# Substitutions in a minibinder against a Flavobacteriaceae histidine kinase

The target was a histidine kinase from Flavobacteriaceae, or possibly one domain of it.

Target sequence: MALYYDLGSLYKEYDNDKELVLDCLQTFLDDSKKRLKKIENGIEEKEYSKVSKQINALLPSLRLLGIEQAIEEALMIENWTRDEGKTKEVKEIYKLFKLHVTNARKELKKNFEL

Starting binder sequence: GLGEARRRLREIAGALAETIRAIREAPDPKDPRFREEVERRKKEAIREYREFSGAPVDEEVKAQIIAGLRYIALYLA

This is the structural model for those sequences.
Amino acid sequence: MALYYDLGSLYKEYDNDKELVLDCLQTFLDDSKKRLKKIENGIEEKEYSKVSKQINALLPSLRLLGIEQAIEEALMIENWTRDEGKTKEVKEIYKLFKLHVTNARKELKKNFEL
Amino acid sequence: GLGEARRRLREIAGALAETIRAIREAPDPKDPRFREEVERRKKEAIREYREFSGAPVDEEVKAQIIAGLRYIALYLA
């Protein structure tokens, strides 16, 4: 059992096709890295619409890969964008979000040799 | 033969393109019946792709199929 992700839904959606699963994982690793940078910069610049778009683009992947802790933090960040909050209000939530996504990425890279 | 695999791969890509268009144009993309139909089309495409993906033809079309299946999987997530 992986500590930071759960691929049950991913395998189900690809009818247990290992090559399609690996393609999705490689795409997630590249995509999540780029989106984390955009979210971080958007939070710092208070670009609420940009952060919301990046979070909403990432959420389906987080659900599909079962990265449950990051889902909760993503939803909290989305609420912050809707409330147009202060940077200090989301700073700790983003720190946890980045940690959980990064840990999932590291575990995926190790377990699938990516 | 290789001709059949090429034809079938292009048909799979076409069916996926039509499904993606339907998702983008859906009046209610969250409708459970519509989502069930999309899931059925995705499963059929995966099954058909598995039959022909080993043939050494149309790697660009295979890439299109893989990207299309990924789009649909993310929509269903």

All structures, and the direction of every change in binding, came from computation and were not checked by experiment.

## I46L

Predicted affinity decreased sharply with I46L. On helix 2 of the binder, Ile46 had rested against the target's Tyr14 and Leu20, whereas the mutant could not be placed reliably on the target. Leucine is similarly hydrophobic but branches farther from the backbone, so the starting interface may have been sensitive to side-chain shape here. Ile46 was kept.

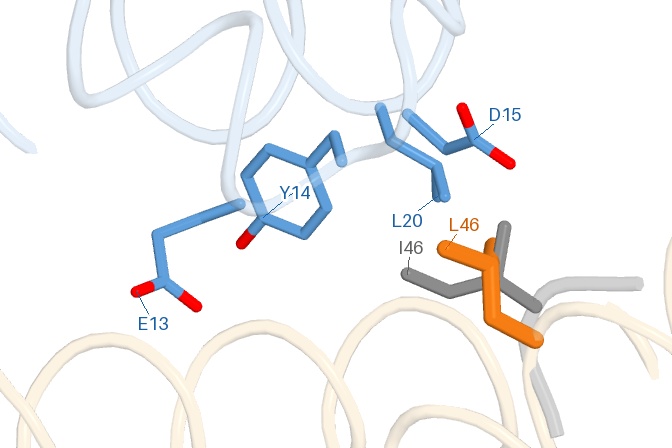
I46L beside target Tyr14 and Leu20, with the old side chain in gray, the new one in orange and target residues in blue. The close-ups each come from a single predicted structure, whose polar contacts are dashed; some don't hold up in repeat predictions, and the text doesn't count them.

## K42M

K42M was expected to hurt binding greatly. The binder's Lys42, on helix 2, had held target Glu13 through both a salt bridge and a hydrogen bond to its backbone. Methionine has a similar reach but lacks the amino group needed for either bond, which probably explains why no dependable complex emerged. The substitution was dropped.

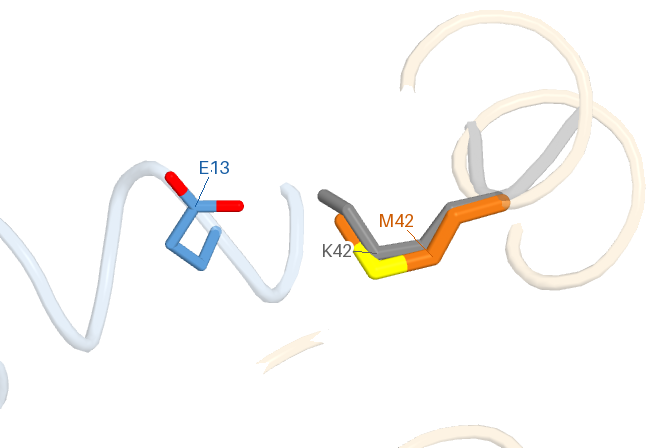
K42M near target Glu13, with the mutant overlaid on the parent's pose.

## R50E

The charge reversal R50E brought a large decrease in predicted affinity. Arg50, on binder helix 2, had formed salt bridges with Asp15 and Asp17 in a target loop and hydrogen-bonded to the Asp15 backbone. A glutamate would presumably be repelled by those carboxylates. The mutant had no well-defined binding mode, and the parent sequence stood.

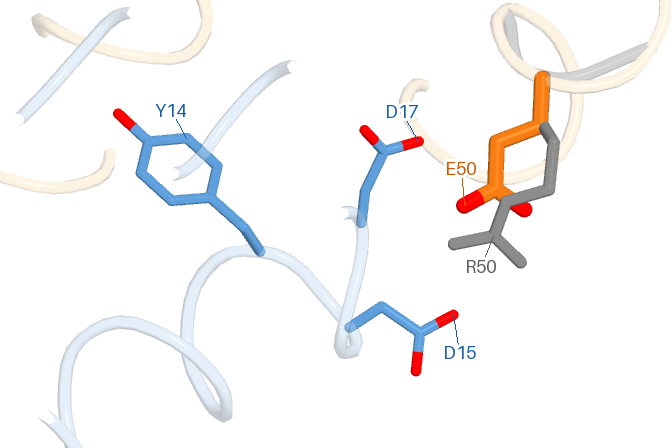
R50E superimposed on the parent's pose, next to target Tyr14, Asp15 and Asp17.

## K42W+Y75F

Together, K42W+Y75F were expected to hurt considerably, and neither was retained. Tryptophan could not reproduce the salt bridge from binder Lys42 to target Glu13, while Tyr75, on binder helix 3, had made no lasting target contact. The mutant's position on the target was uncertain. The K42M result pointed to the lost lysine as a likely cause, although this pair was never separated.

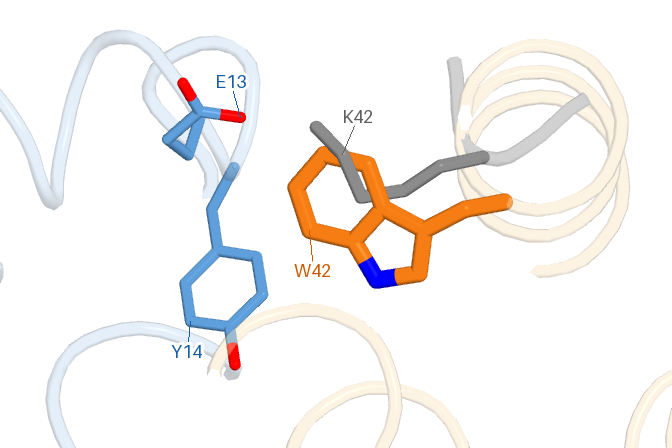
The K42W substitution with target Glu13 and Tyr14.

## R50Y+R70L

Predicted affinity fell steeply for R50Y+R70L. The binder's Arg50 had paired with target Asp15 and Asp17, and its Arg70, on helix 3, had paired with target Asp23 while lying against Thr27. Neutral replacements removed a charged anchor from each helix, and no convincing complex was obtained. Either loss could have been responsible, and both arginines stayed.

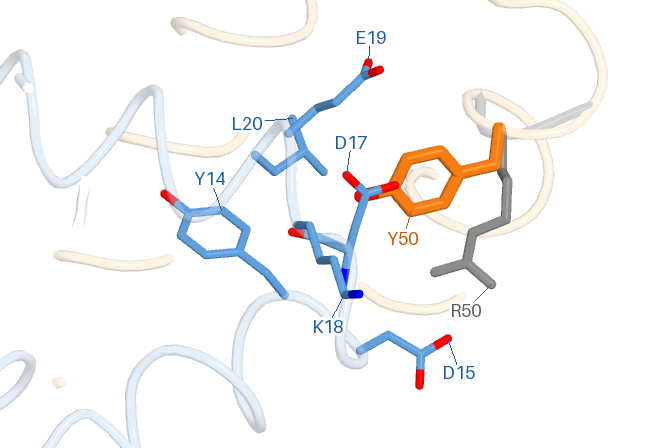
R50Y laid over the parent's pose, among target residues including Asp15, Asp17 and Leu20.

## I46V

I46V was expected to hurt binding severely and was set aside. Valine keeps isoleucine's branching but is one carbon smaller, so it may have covered target Tyr14 and Leu20 less fully than this parent sequence could tolerate. Without a trustworthy model of the bound mutant, that explanation remained tentative.

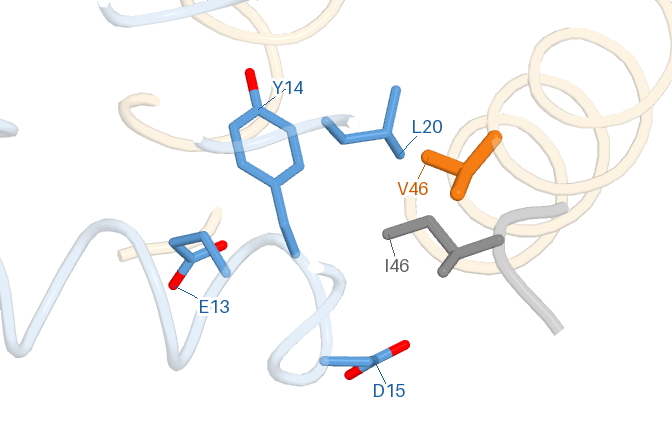
I46V alongside target Glu13, Tyr14, Asp15 and Leu20.

## R33E+K42M

The mutant R33E+K42M had far lower predicted affinity than the parent sequence and was discarded. Arg33, on binder helix 2, had no steady partner on the target, while Met42 again removed the group that bonded to target Glu13. No clear bound arrangement was found. Because K42M alone had behaved similarly, the result showed only that R33E did not rescue it.

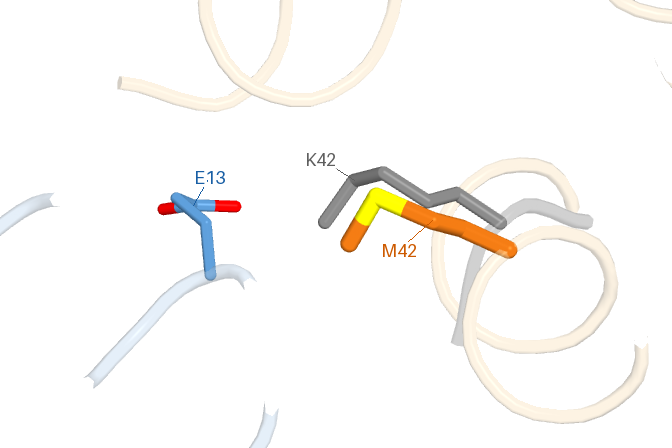
The K42M substitution and target Glu13.

## A73W

With A73W, predicted affinity decreased greatly. The methyl group of Ala73, on binder helix 3, had sat against target Tyr14. A bulky indole in such close quarters probably kept the surfaces from meeting, though the mutant's placement was too uncertain to establish a clash. Alanine remained.

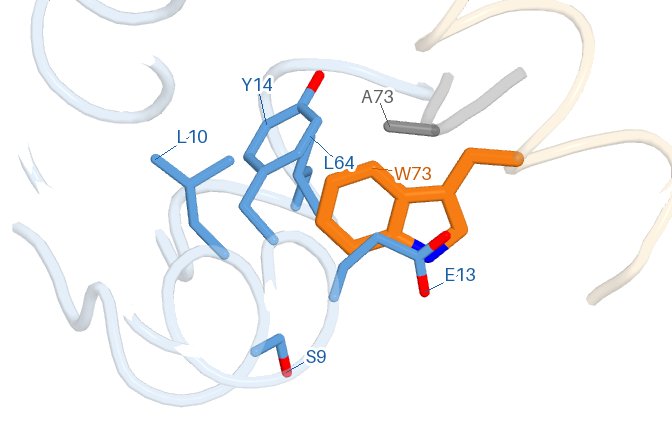
A73W among target Ser9, Leu10, Glu13, Tyr14 and Leu64.

## I66R

With I66R, predicted affinity increased greatly. Ile66, on binder helix 3, had touched target Leu20 and Asp23, leaving a nonpolar side chain against a carboxylate. Arginine preserved both contacts and added a salt bridge to Asp23, its hydrocarbon stem and charged tip apparently suiting this mixed surface.

Elsewhere, binder Tyr49 came against target Leu20, and binder Arg70 gained contact with target Cys24 and a hydrogen bond to Thr27. Binder Ala77 lost touch with target Pro60. This mutant became the parent sequence.

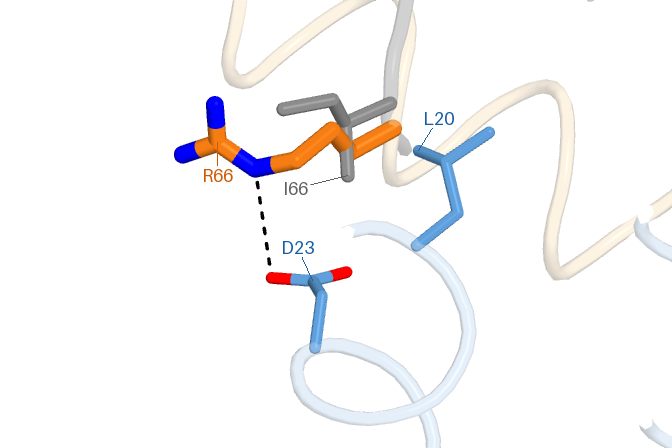
I66R with target Leu20 and Asp23.

## E39R+K43M

E39R+K43M, both on binder helix 2, were expected to help. Glu39 had placed a negative charge near target Glu13, and Arg39 turned that likely repulsion into a salt bridge. Binder Lys43 had lacked a stable contact, whereas Met43 lay against target Asp15. The contact between binder Ala77 and target Pro60 also returned.

Better charge pairing and added packing were both plausible contributors, but neither substitution was tested alone. Both joined I66R in the parent sequence.

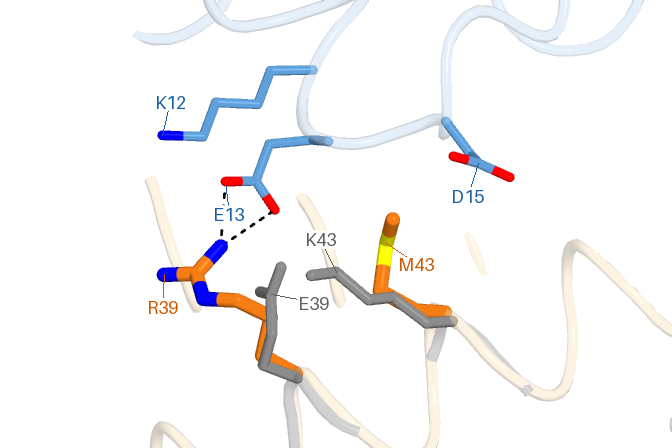
E39R+K43M near target Lys12, Glu13 and Asp15.

## M43G+R70P

A large decrease in predicted affinity followed M43G+R70P. Glycine removed the binder side chain that had leaned on target Asp15. Proline removed the arginine that had paired with target Asp23, touched Cys24 and Thr27, and hydrogen-bonded to Thr27. Both replacements also tend to destabilize helices, so the absence of a reliable complex could have reflected lost contacts, a disturbed fold or both. Neither was adopted.

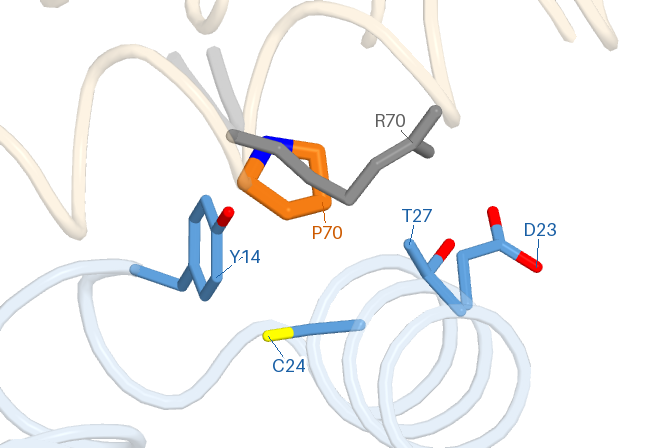
R70P opposite target Tyr14, Asp23, Cys24 and Thr27.

## A77L

A77L was expected to hurt substantially and was not kept. Ala77, in the loop at the binder's C terminus, had nestled against target Pro60 and Leu64. Leucine retained these contacts and reached target Arg63, but binder Ala73 parted from target Tyr14, and binder Leu74 from target Ser61. The larger side chain seemed to gain its own contact at the expense of the neighboring helix's fit.

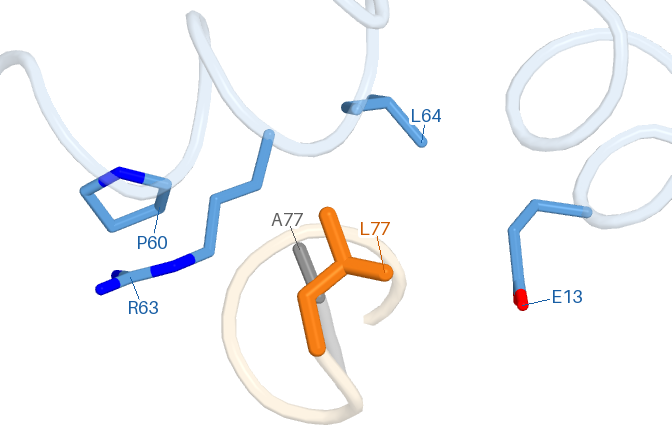
A77L next to target Pro60, Arg63 and Leu64.

## R50D

Predicted affinity dropped far below that of the parent sequence with R50D. Like glutamate earlier, aspartate put a negative charge where binder Arg50 had engaged target Asp15 and Asp17, and the mutant had no settled position on the target. The gains made elsewhere apparently could not offset this reversal, so Arg50 was retained.

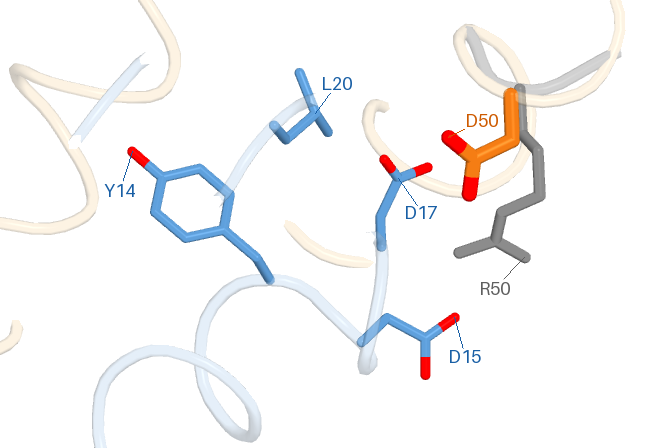
R50D overlaid on the parent's pose, with target residues including Asp15 and Asp17.

## K42H

K42H decreased predicted affinity. The binder's His42 still hydrogen-bonded to the backbone of target Glu13, but the salt bridge disappeared, consistent with a shorter and mostly uncharged side chain. Binder Leu76 gained contact with that glutamate, while binder Ala77 left target Pro60. Alongside the methionine and tryptophan mutants, this suggested that positive charge mattered at position 42, and lysine stayed.

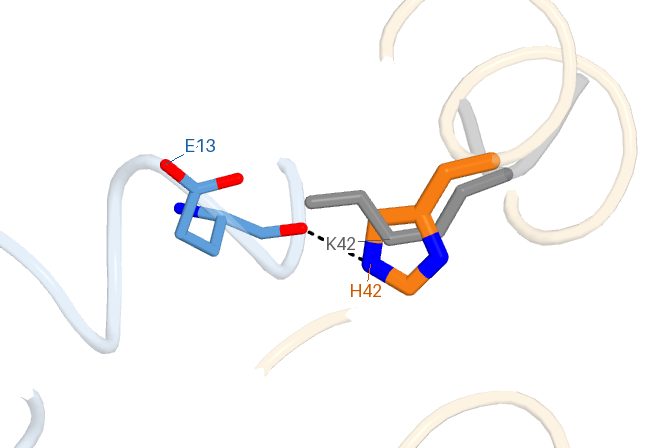
K42H beside target Glu13.

## R47H

R47H left predicted affinity essentially unchanged. Arg47, on binder helix 2, had only grazed target Asp15, and histidine formed a hydrogen bond to it. Such a bond may bring little net benefit when it replaces bonds to water. The parent sequence kept Arg47.

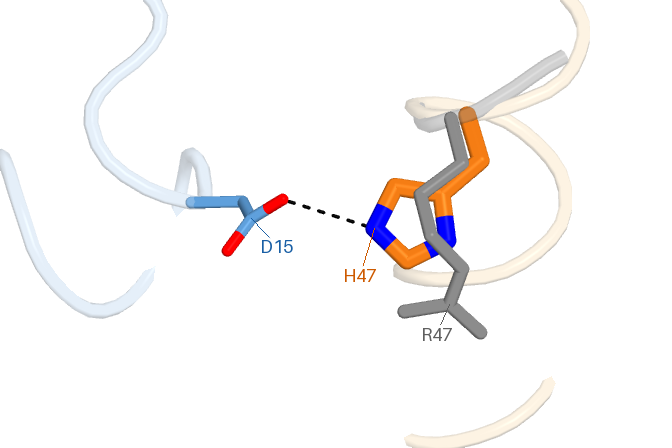
R47H and target Asp15.

## R66Y+L74W

The helix 3 pair R66Y+L74W was expected to hurt. Binder Tyr66 still lay against target Leu20 and Asp23 but could not form arginine's salt bridge. Binder Trp74 preserved leucine's contacts with target Pro60 and Ser61 and extended to Cys24 and Leu64, while binder Arg70 added packing against target Asp23.

The broader contact may have failed to repay the lost charge, or tryptophan may itself have fitted poorly. The effects were not separated, and neither substitution was carried forward.

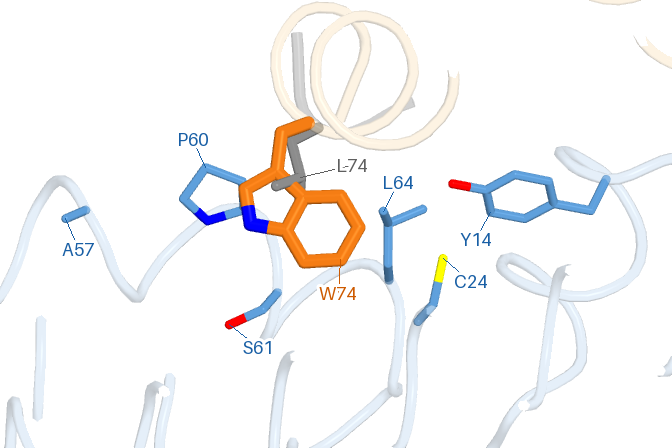
L74W among target residues including Cys24, Pro60, Ser61 and Leu64.

## R66K

R66K was expected to make little difference to binding. The binder's Lys66 still touched target Asp23, but lost contact with Leu20 and made its salt bridge to target Glu19 instead. This suggested that a long, positive side chain mattered more here than which carboxylate it reached. Arg66 remained in the parent sequence.

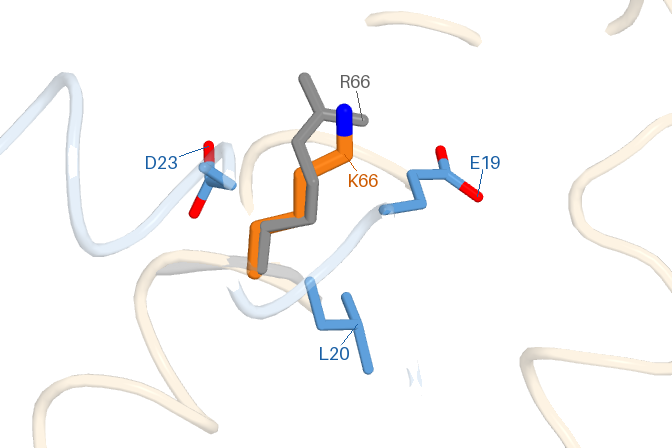
R66K with target Glu19, Leu20 and Asp23.

## R47L

Predicted affinity decreased dramatically with R47L, which was rejected. The mutant yielded no credible bound structure, and the marginal contact between binder Arg47 and target Asp15 did not explain so large an effect. Since histidine had been tolerated, the position may have needed polarity more than charge.

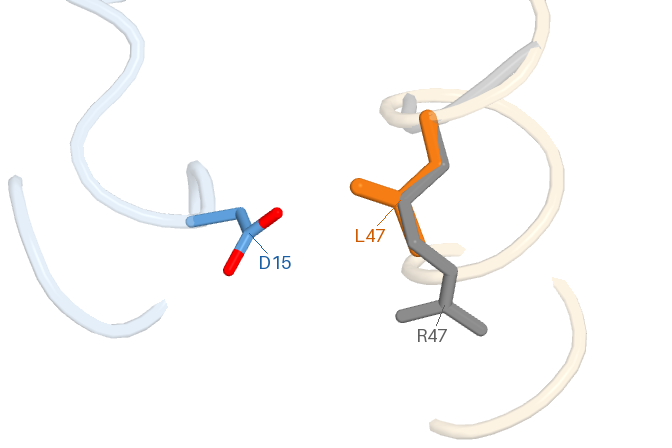
R47L superimposed on the parent's pose near target Asp15.

## I46V with I66R+E39R+K43M

Repeated in the parent sequence that now carried I66R+E39R+K43M, I46V left predicted affinity about level. Binder Val46 maintained the contacts with target Tyr14 and Leu20, and binder Met43 additionally touched target Glu13. The same substitution had been very costly in the starting design, so the added interactions may have made the interface more forgiving of a smaller side chain. Ile46 was kept.

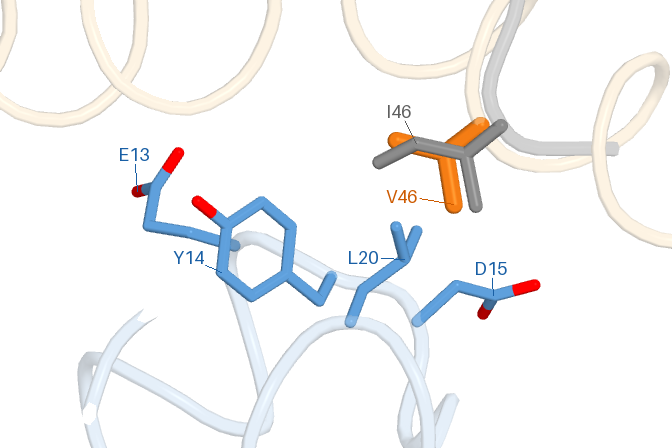
I46V in the vicinity of target Glu13, Tyr14, Asp15 and Leu20.

## The final design and what the predictions favored

The best design was I66R+E39R+K43M, with far higher predicted affinity than the start and a confidently modelled interface.

Final binder sequence: GLGEARRRLREIAGALAETIRAIREAPDPKDPRFREEVRRRKMEAIREYREFSGAPVDEEVKAQIRAGLRYIALYLA

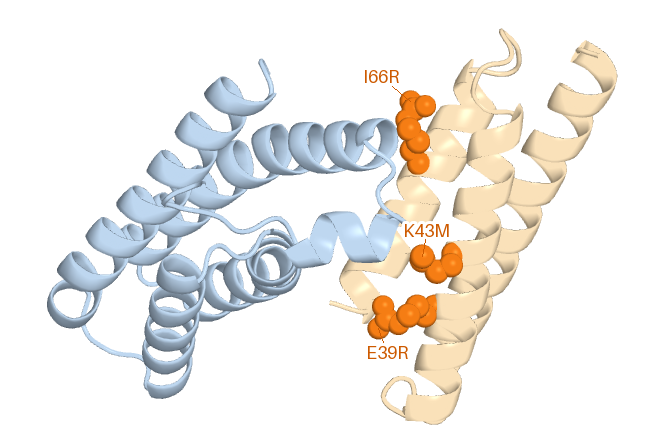
The whole final complex, with the target in pale blue, the binder in pale orange and the side chains changed from the start as orange spheres.

The predictions favored long, positive side chains facing the target's acidic residues. On binder helix 2, Arg39 and Lys42 paired with target Glu13, and Arg50 with target Asp15 and Asp17. On helix 3, Arg66 and Arg70 paired with target Asp23, and lysine served about equally at position 66. Binder Met43 added packing against target Asp15, though its benefit was seen only together with Arg39. Position 47 accepted arginine or histidine.

The nonpolar contacts appeared to depend on fit more than bulk. Binder Ile46, Tyr49 and Leu69 gathered around target Leu20, and binder Ile46 and Ala73 met target Tyr14. Binder Leu74 and Ala77 together covered the target's Pro60, Ser61 and Leu64. Isoleucine was the safest choice at position 46, where valine was tolerated only in the improved design.

The predictions argued against removing the binder's charge at position 42, placing an acid at 50, using leucine at 46 or 47, or putting bulky residues at 73 or 77. Less directly, the double mutants discouraged neutral residues at 66 and 70 and helix breakers along the binding face. Overall, they favored a snug nonpolar patch, small where the surfaces came close, bordered by positive charges within reach of the target's carboxylates.